Client: A lone tyrosine sits among the many charged and polar side chains of this helical site, on a molecular chaperone from Alteromonadaceae. What does a minibinder need here?

The target sequence: MLSSAAMAAQKIGVVNVQGIFQSLPQAAVIQENIRNEFKDQIEEIGRMEKDIKYYMEKRERDAATMSDAERKELEDKLISLRDEYAGKTQPLQQQIQTRQGEERDKLLGLIKQAIDGIAEKENYDLVLNSNAVAYMAEANNLSQQVVDQVSKIK

The starting binder: DDEEIKEIIREVKAIIRFLLNTFAQGEATWGKAAVRASADPDNPDPDVIRTPEELEEALAFLDRLEAQ

Here is the predicted structure of the unmutated complex.
Amino acid sequence: MLSSAAMAAQKIGVVNVQGIFQSLPQAAVIQENIRNEFKDQIEEIGRMEKDIKYYMEKRERDAATMSDAERKELEDKLISLRDEYAGKTQPLQQQIQTRQGEERDKLLGLIKQAIDGIAEKENYDLVLNSNAVAYMAEANNLSQQVVDQVSKIK
Amino acid sequence: DDEEIKEIIREVKAIIRFLLNTFAQGEATWGKAAVRASADPDNPDPDVIRTPEELEEALAFLDRLEAQ
């Protein structure tokens, strides 16, 4: 009578993978390293944004005193700046997104290794992500153990 | 009022919205503190737009100009 029910009992863990990502000290280091990798390019597009704003403000402010020739020259400048800005920002964003994806996948691998190790050591049969769970007791929550273990890895 | 300028405004707004979506995606993945620390570490050029808040201000400015 009881042995089948006892054999059906499972030890289930829950992790919040998103919360683990956001709690790891590596997240800030990764973002700082990526930013430093593209620092010059990021600064360049920021100057272009400032220049575009400057010429838009100049056009708004000086409209009543500009000749038709002066307006055209300023508009041609804005066209040139818009083209340069678009040409620089789109490839840079793609390069940064690629680097972020690579670092995300690496960190997910470390998280999985930590989950596997905890599950093996503590005899968990299953570990679920919290987005699949409506309720858990805090004893089922492995997220902090994962954070503690991964945060020590270089 | 000028169609050419309004087109430029629309195109620049689209790029700024793309940048803002990238910040939002980064915050969803990496956490707000990590993204914001990397966006403003020892800002070496104070005239450079580097934060989501500055991009939102630029968008609001362009919205105002487009409405004229």

Consultant: Comparing variants can suggest an answer. All the structures and binding outcomes here are computed, not measured.

Client: What would you expect Thr22Ile with Ile49Ser to do to the starting binder's affinity?

Consultant: Probably weaken it greatly. Binder Thr22, in helix 1, hydrogen-bonds to target Gln93, while loop residue Ile49 has no steady contact. Isoleucine cannot make that side-chain bond, but the variant has no reliable pose and neither mutation can be singled out. The start remains the current lead.

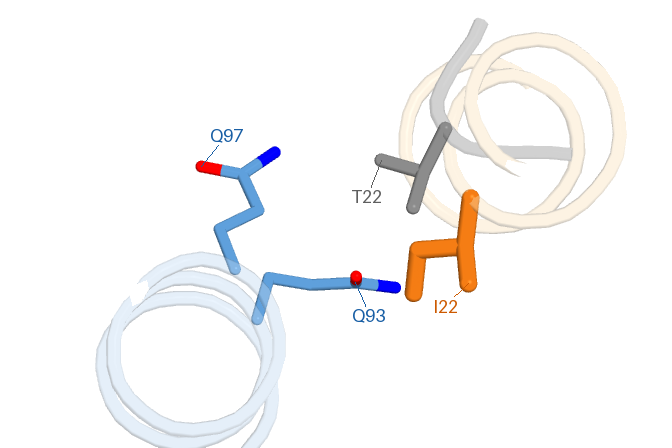
Thr22Ile overlaid on the earlier pose near target Gln93 and Gln97, with the old side chain gray, the new one orange and target residues blue. The close-ups each come from a single predicted structure, whose polar contacts are dashed; a bond that most other predictions lack is treated as absent in the text.

Client: Is Ile15Glu predicted to improve on the current lead?

Consultant: No, it is a large step backward. Binder Ile15, in helix 1, rests against that tyrosine, target Tyr85, along with Ala86 and Thr89. Glutamate makes hydrogen bonds to target Thr89 and Gln90, but these probably cannot repay the cost of partly burying a charge.

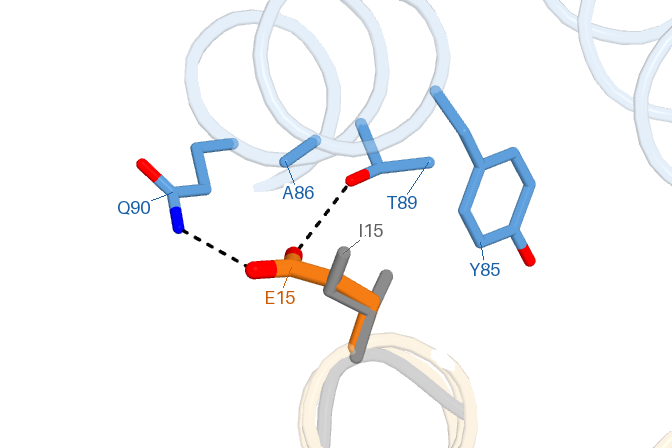
Ile15Glu beside target Tyr85, Ala86, Thr89 and Gln90.

Client: Is complex formation favoured or disfavoured by Phe61Arg?

Consultant: Strongly disfavoured, in the prediction. Binder Phe61, in helix 3, lies across target Lys53, Met56 and Glu57. Arginine instead forms a salt bridge with target Glu49, and the pose shifts, losing backbone hydrogen bonds to target Gln18 and Gln22. The ring's packing seems to help hold the binder in place.

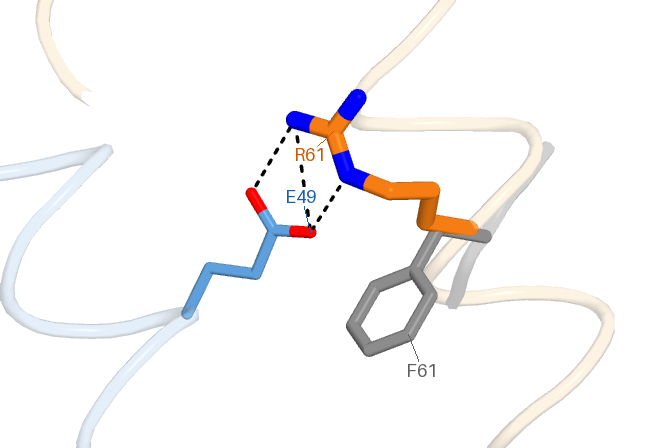
Phe61Arg near target Glu49, with the old binder overlaid on the new pose.

Client: What should Asp2Tyr with Ser38Arg do to binding?

Consultant: Probably weaken it severely. Binder Asp2 only grazes target Arg59, while Ser38, in helix 2, sits against target Gln31. No dependable pose emerges. Arginine may be too bulky there, though the tyrosine could also be responsible.

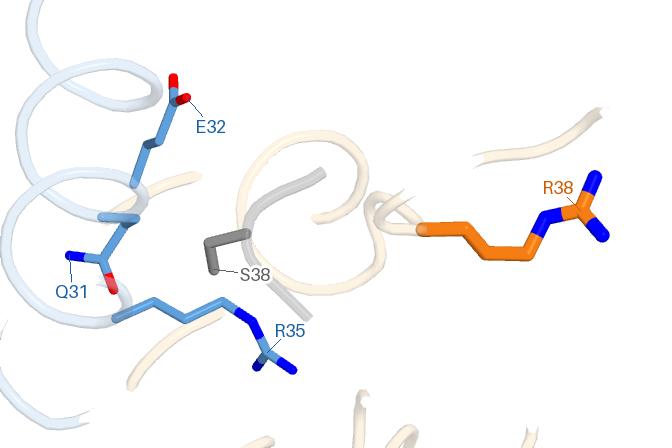
Ser38Arg overlaid on the earlier pose near target Gln31, Glu32 and Arg35.

Client: Does Arg50Phe beat the current lead?

Consultant: No, they are predicted to be roughly equal. Binder Arg50, in a loop, has no steady partner, whereas phenylalanine reaches target Ile42 and Ile45. The extra nonpolar contact brings no evident benefit, and the mutation is not kept.

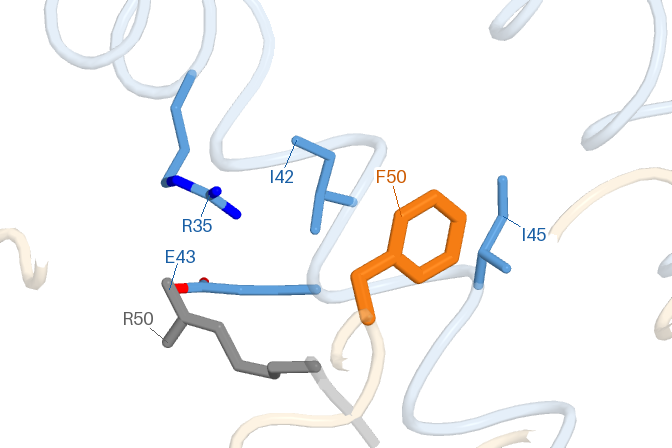
Arg50Phe beside target Arg35, Ile42, Glu43 and Ile45.

Client: Do Asp1Ser and Thr22His together favour or disfavour the complex?

Consultant: They are predicted to favour it. Binder Asp1 has no steady contact, but Ser1 makes a backbone hydrogen bond to target Glu75. The pose shifts, and binder His22 trades threonine's bond to target Gln93 for one to Gln100 and a backbone bond to Gln31. Either mutation could supply the gain, and both enter the current lead.

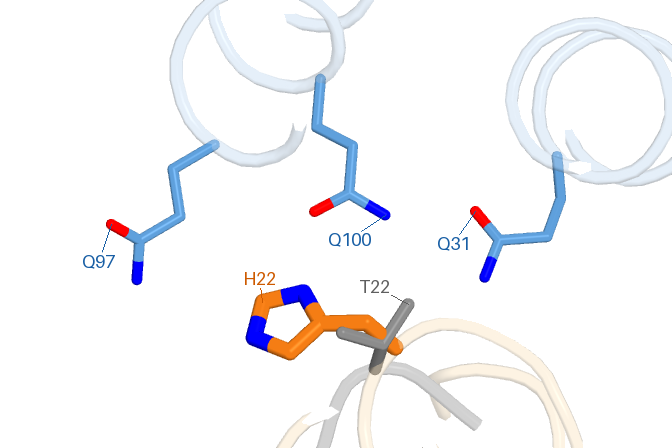
Thr22His near target Gln31, Gln97 and Gln100, with the old binder overlaid on the new pose.

Client: How would you expect Ile5Trp with Thr29Ser to affect binding?

Consultant: It probably becomes much weaker. In helix 1, binder Ile5 fits against target Arg59, Glu75 and Leu78, while binder Thr29 just brushes target Arg104. Tryptophan may overfill the isoleucine's space, but with paired mutations and no trustworthy pose, that is only an inference.

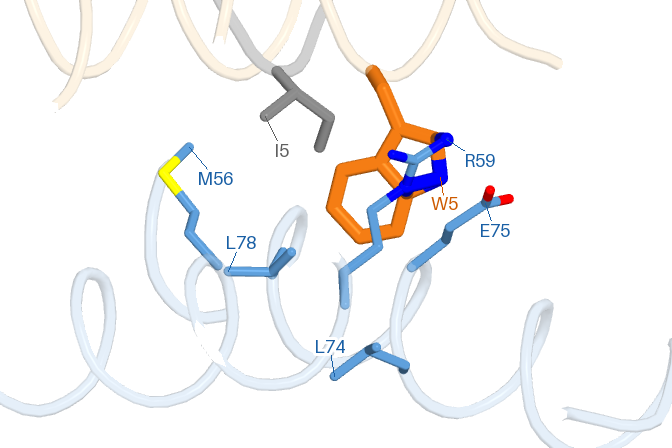
Ile5Trp among target Met56, Arg59, Glu75 and Leu78.

Client: Is Val12Asn with Phe23Gln an improvement?

Consultant: No, it is predicted to be far worse. Binder Val12 touches target Glu49 and Tyr85, and binder Phe23 meets target Ile34, Arg35, Ile42 and Ile96. Making both helix 1 residues polar plausibly removes hydrophobic packing, and the design cannot be placed reliably.

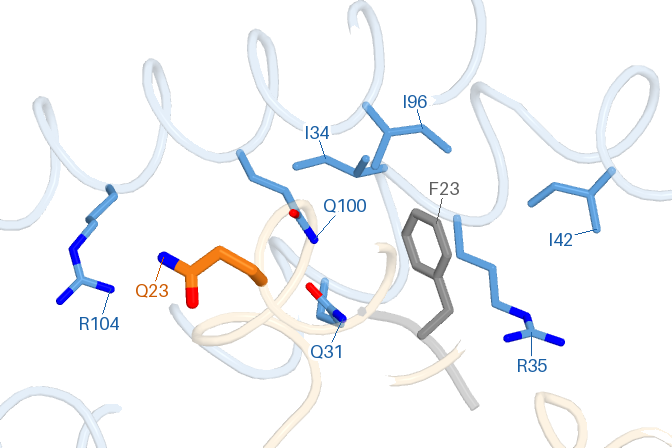
Phe23Gln overlaid on the earlier pose near target Ile34, Arg35, Ile42 and Ile96.

Client: Is association favoured or disfavoured by Trp30Phe with Ile49Gln?

Consultant: Disfavoured, as modelled. Binder Trp30 spans target Ala27, Ile30, Glu103, Arg104 and Leu107, and the smaller ring loses Leu107. Binder Gln49 keeps isoleucine's contact with target Glu43 but loses Lys39, Ile42 and a backbone bond to Arg35. Either position could account for the decline.

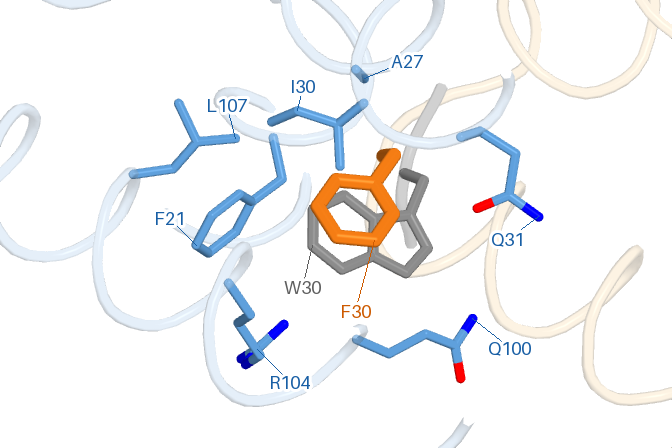
Trp30Phe among target Phe21, Ala27, Ile30, Arg104 and Leu107.

Client: What would Ile5Trp do to affinity alongside Lys32Tyr?

Consultant: Probably lower it sharply. Binder Lys32, in helix 2, scarcely reaches target Gln22, and the variant has no convincing pose. Both designs containing Trp5 fare badly, which casts suspicion on its bulk near target Arg59 and Leu78 without isolating it.

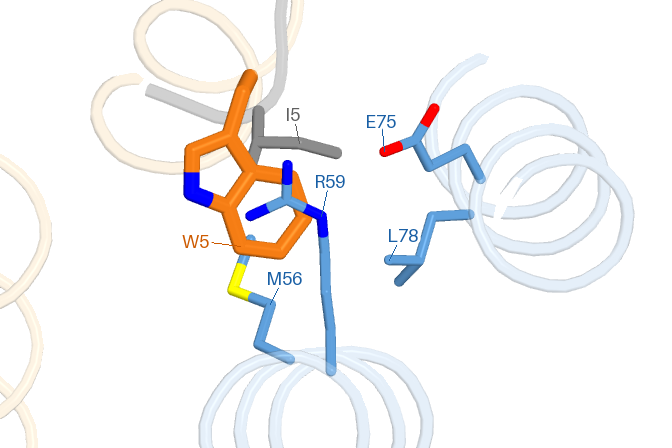
Ile5Trp beside target Met56, Arg59, Glu75 and Leu78.

Client: Is Ala58Leu predicted to improve on the current lead?

Consultant: Yes, by a wide margin. Binder Ala58, in helix 3, makes no steady contact, whereas leucine reaches target Glu49 and Lys53, probably covering their hydrocarbon stems. The pose shifts, bringing binder Val12 against target Arg82 and binder Leu19 against target Thr89, although some other packing is lost. This design becomes the current lead.

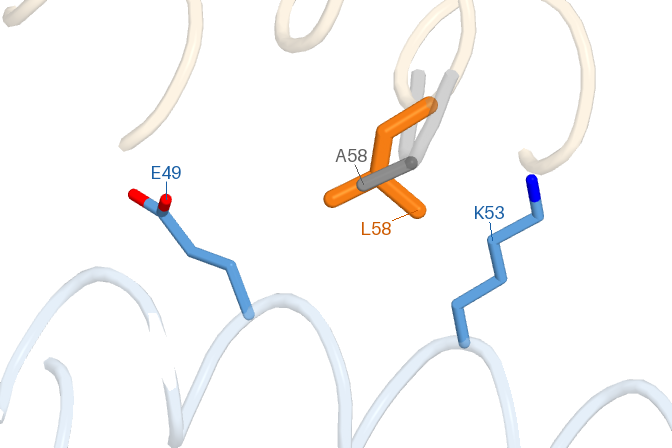
Ala58Leu near target Glu49 and Lys53, with the old binder overlaid on the new pose.

Client: Does Ala28Arg favour or disfavour the complex?

Consultant: Neither, by the prediction. Both residues, late in the binder's helix 1, bond to target Gln18 and Gln22 through the backbone, so the side chain seems to matter little. Alanine stays.

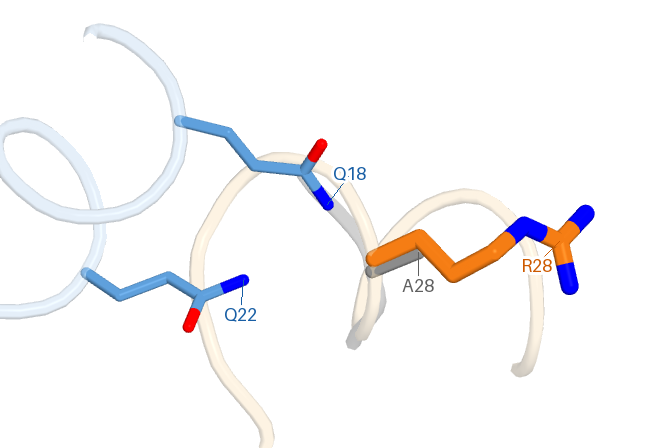
Ala28Arg beside target Gln18 and Gln22.

Client: What do you expect Ser38Ala to do to binding?

Consultant: Probably strengthen it. Like serine, alanine nestles against target Gln31 and Arg35, with a backbone bond to Arg35. Elsewhere, binder Phe18 gains contact with target Thr89, and binder Val48 with target Glu43. The unchanged local contacts do not explain the gain, though shedding a partly buried hydroxyl might. Ala38 joins the current lead.

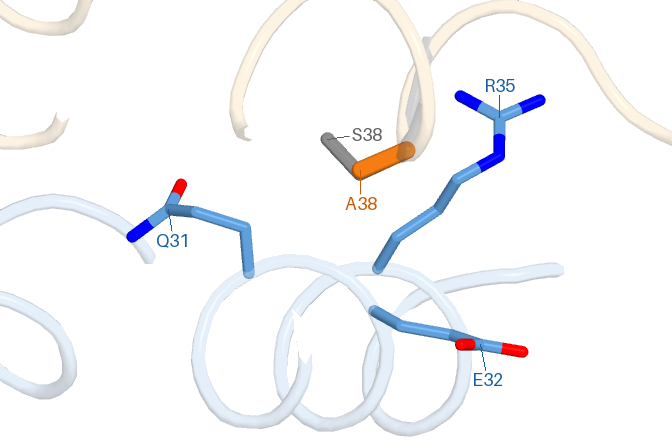
Ser38Ala beside target Gln31, Glu32 and Arg35.

Client: Would Glu11Tyr with His22Gln be an improvement?

Consultant: No, a large predicted setback. Binder Glu11, in helix 1, forms a salt bridge with target Arg82. Tyrosine gives that up to touch target Tyr85 and Ala86 and hydrogen-bond to Thr89. Binder His22, which now bonds to target Gln97, becomes a glutamine bonded to target Gln100. The lost charge pair may matter, but the effects cannot be separated.

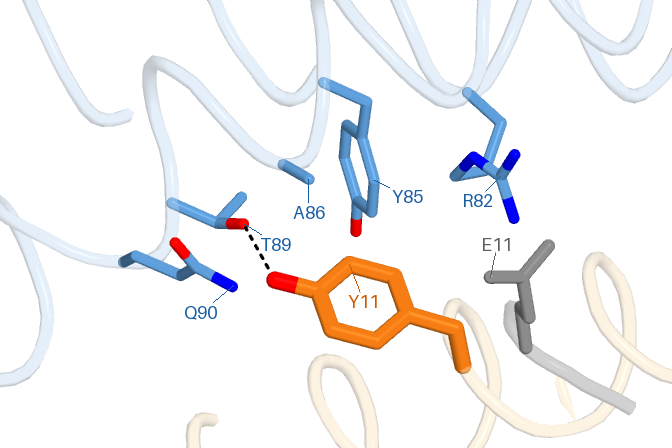
Glu11Tyr among target Arg82, Tyr85, Ala86 and Thr89.

Client: Is complex formation favoured or disfavoured by Glu11Phe with Pro46Leu?

Consultant: Heavily disfavoured, as computed. Phenylalanine lies against target Arg82 and Ala86 but cannot form the salt bridge. In the binder's loop, Pro46 skims target Lys50, while leucine finds no steady partner and binder Ile49 loses its backbone bond to target Gly46. The missing bridge is again a suspect, as is the altered loop.

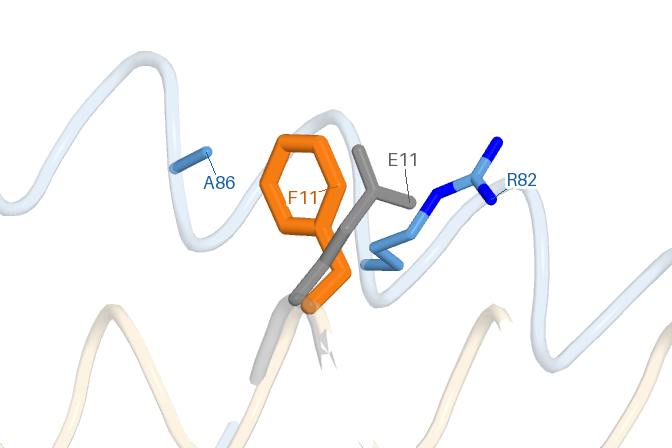
Glu11Phe beside target Arg82 and Ala86.

Client: What, if anything, should Ile49Leu do to binding?

Consultant: Probably weaken it. Binder Ile49 touches target Glu49 and Lys50 and bonds backbone to backbone with Gly46. Leucine keeps only the Glu49 contact, and binder Arg50 loses its salt bridge to target Glu43. Isoleucine's branching near the backbone may help shape this loop.

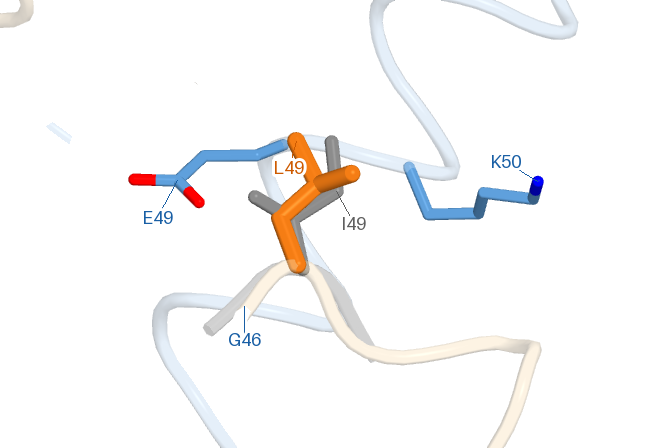
Ile49Leu beside target Gly46, Glu49 and Lys50.

Client: Which design is best overall?

Consultant: The one carrying Asp1Ser, Thr22His, Ser38Ala and Ala58Leu. It is predicted to bind far better than the start, with a confidently modelled interface.

Its sequence: SDEEIKEIIREVKAIIRFLLNHFAQGEATWGKAAVRAAADPDNPDPDVIRTPEELEELLAFLDRLEAQ

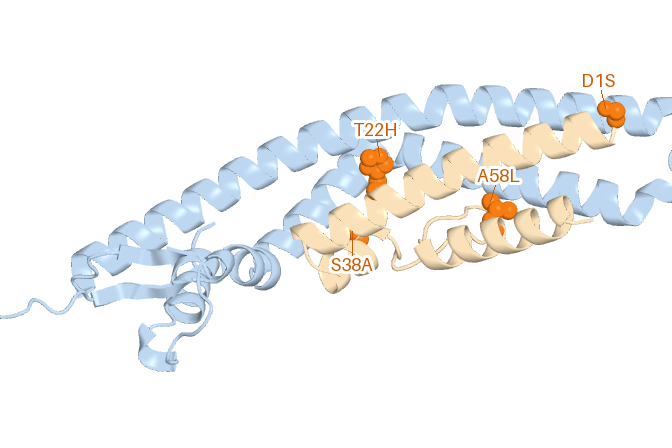
The whole final complex, with the target pale blue, the binder pale orange and side chains that differ from the start as orange spheres.

Client: So what does this target want from a binder?

Consultant: The predictions favour fitted nonpolar side chains, despite the site's many charges. In helix 1, binder Ile5 meets target Met56 and Arg59, binder Val12 and Ile15 meet target Tyr85, and binder Trp30 spreads its ring between target Ile30 and Arg104. In helix 3, binder Leu58 and Phe61 cover the target from Glu49 to Glu57. Binder position 38 suits a small alanine, and position 49 prefers isoleucine even to leucine.

Among polar contacts, they favour keeping binder Glu11 opposite target Arg82 and binder His22 near target Gln97, though the evidence comes from paired mutations, as it does for binder positions 5, 12 and 30. They argue against glutamate at binder position 15 and arginine at 61 and, less certainly, against bulk at 5 or 38, aromatic rings at 11, and polar replacements at 12 and 23.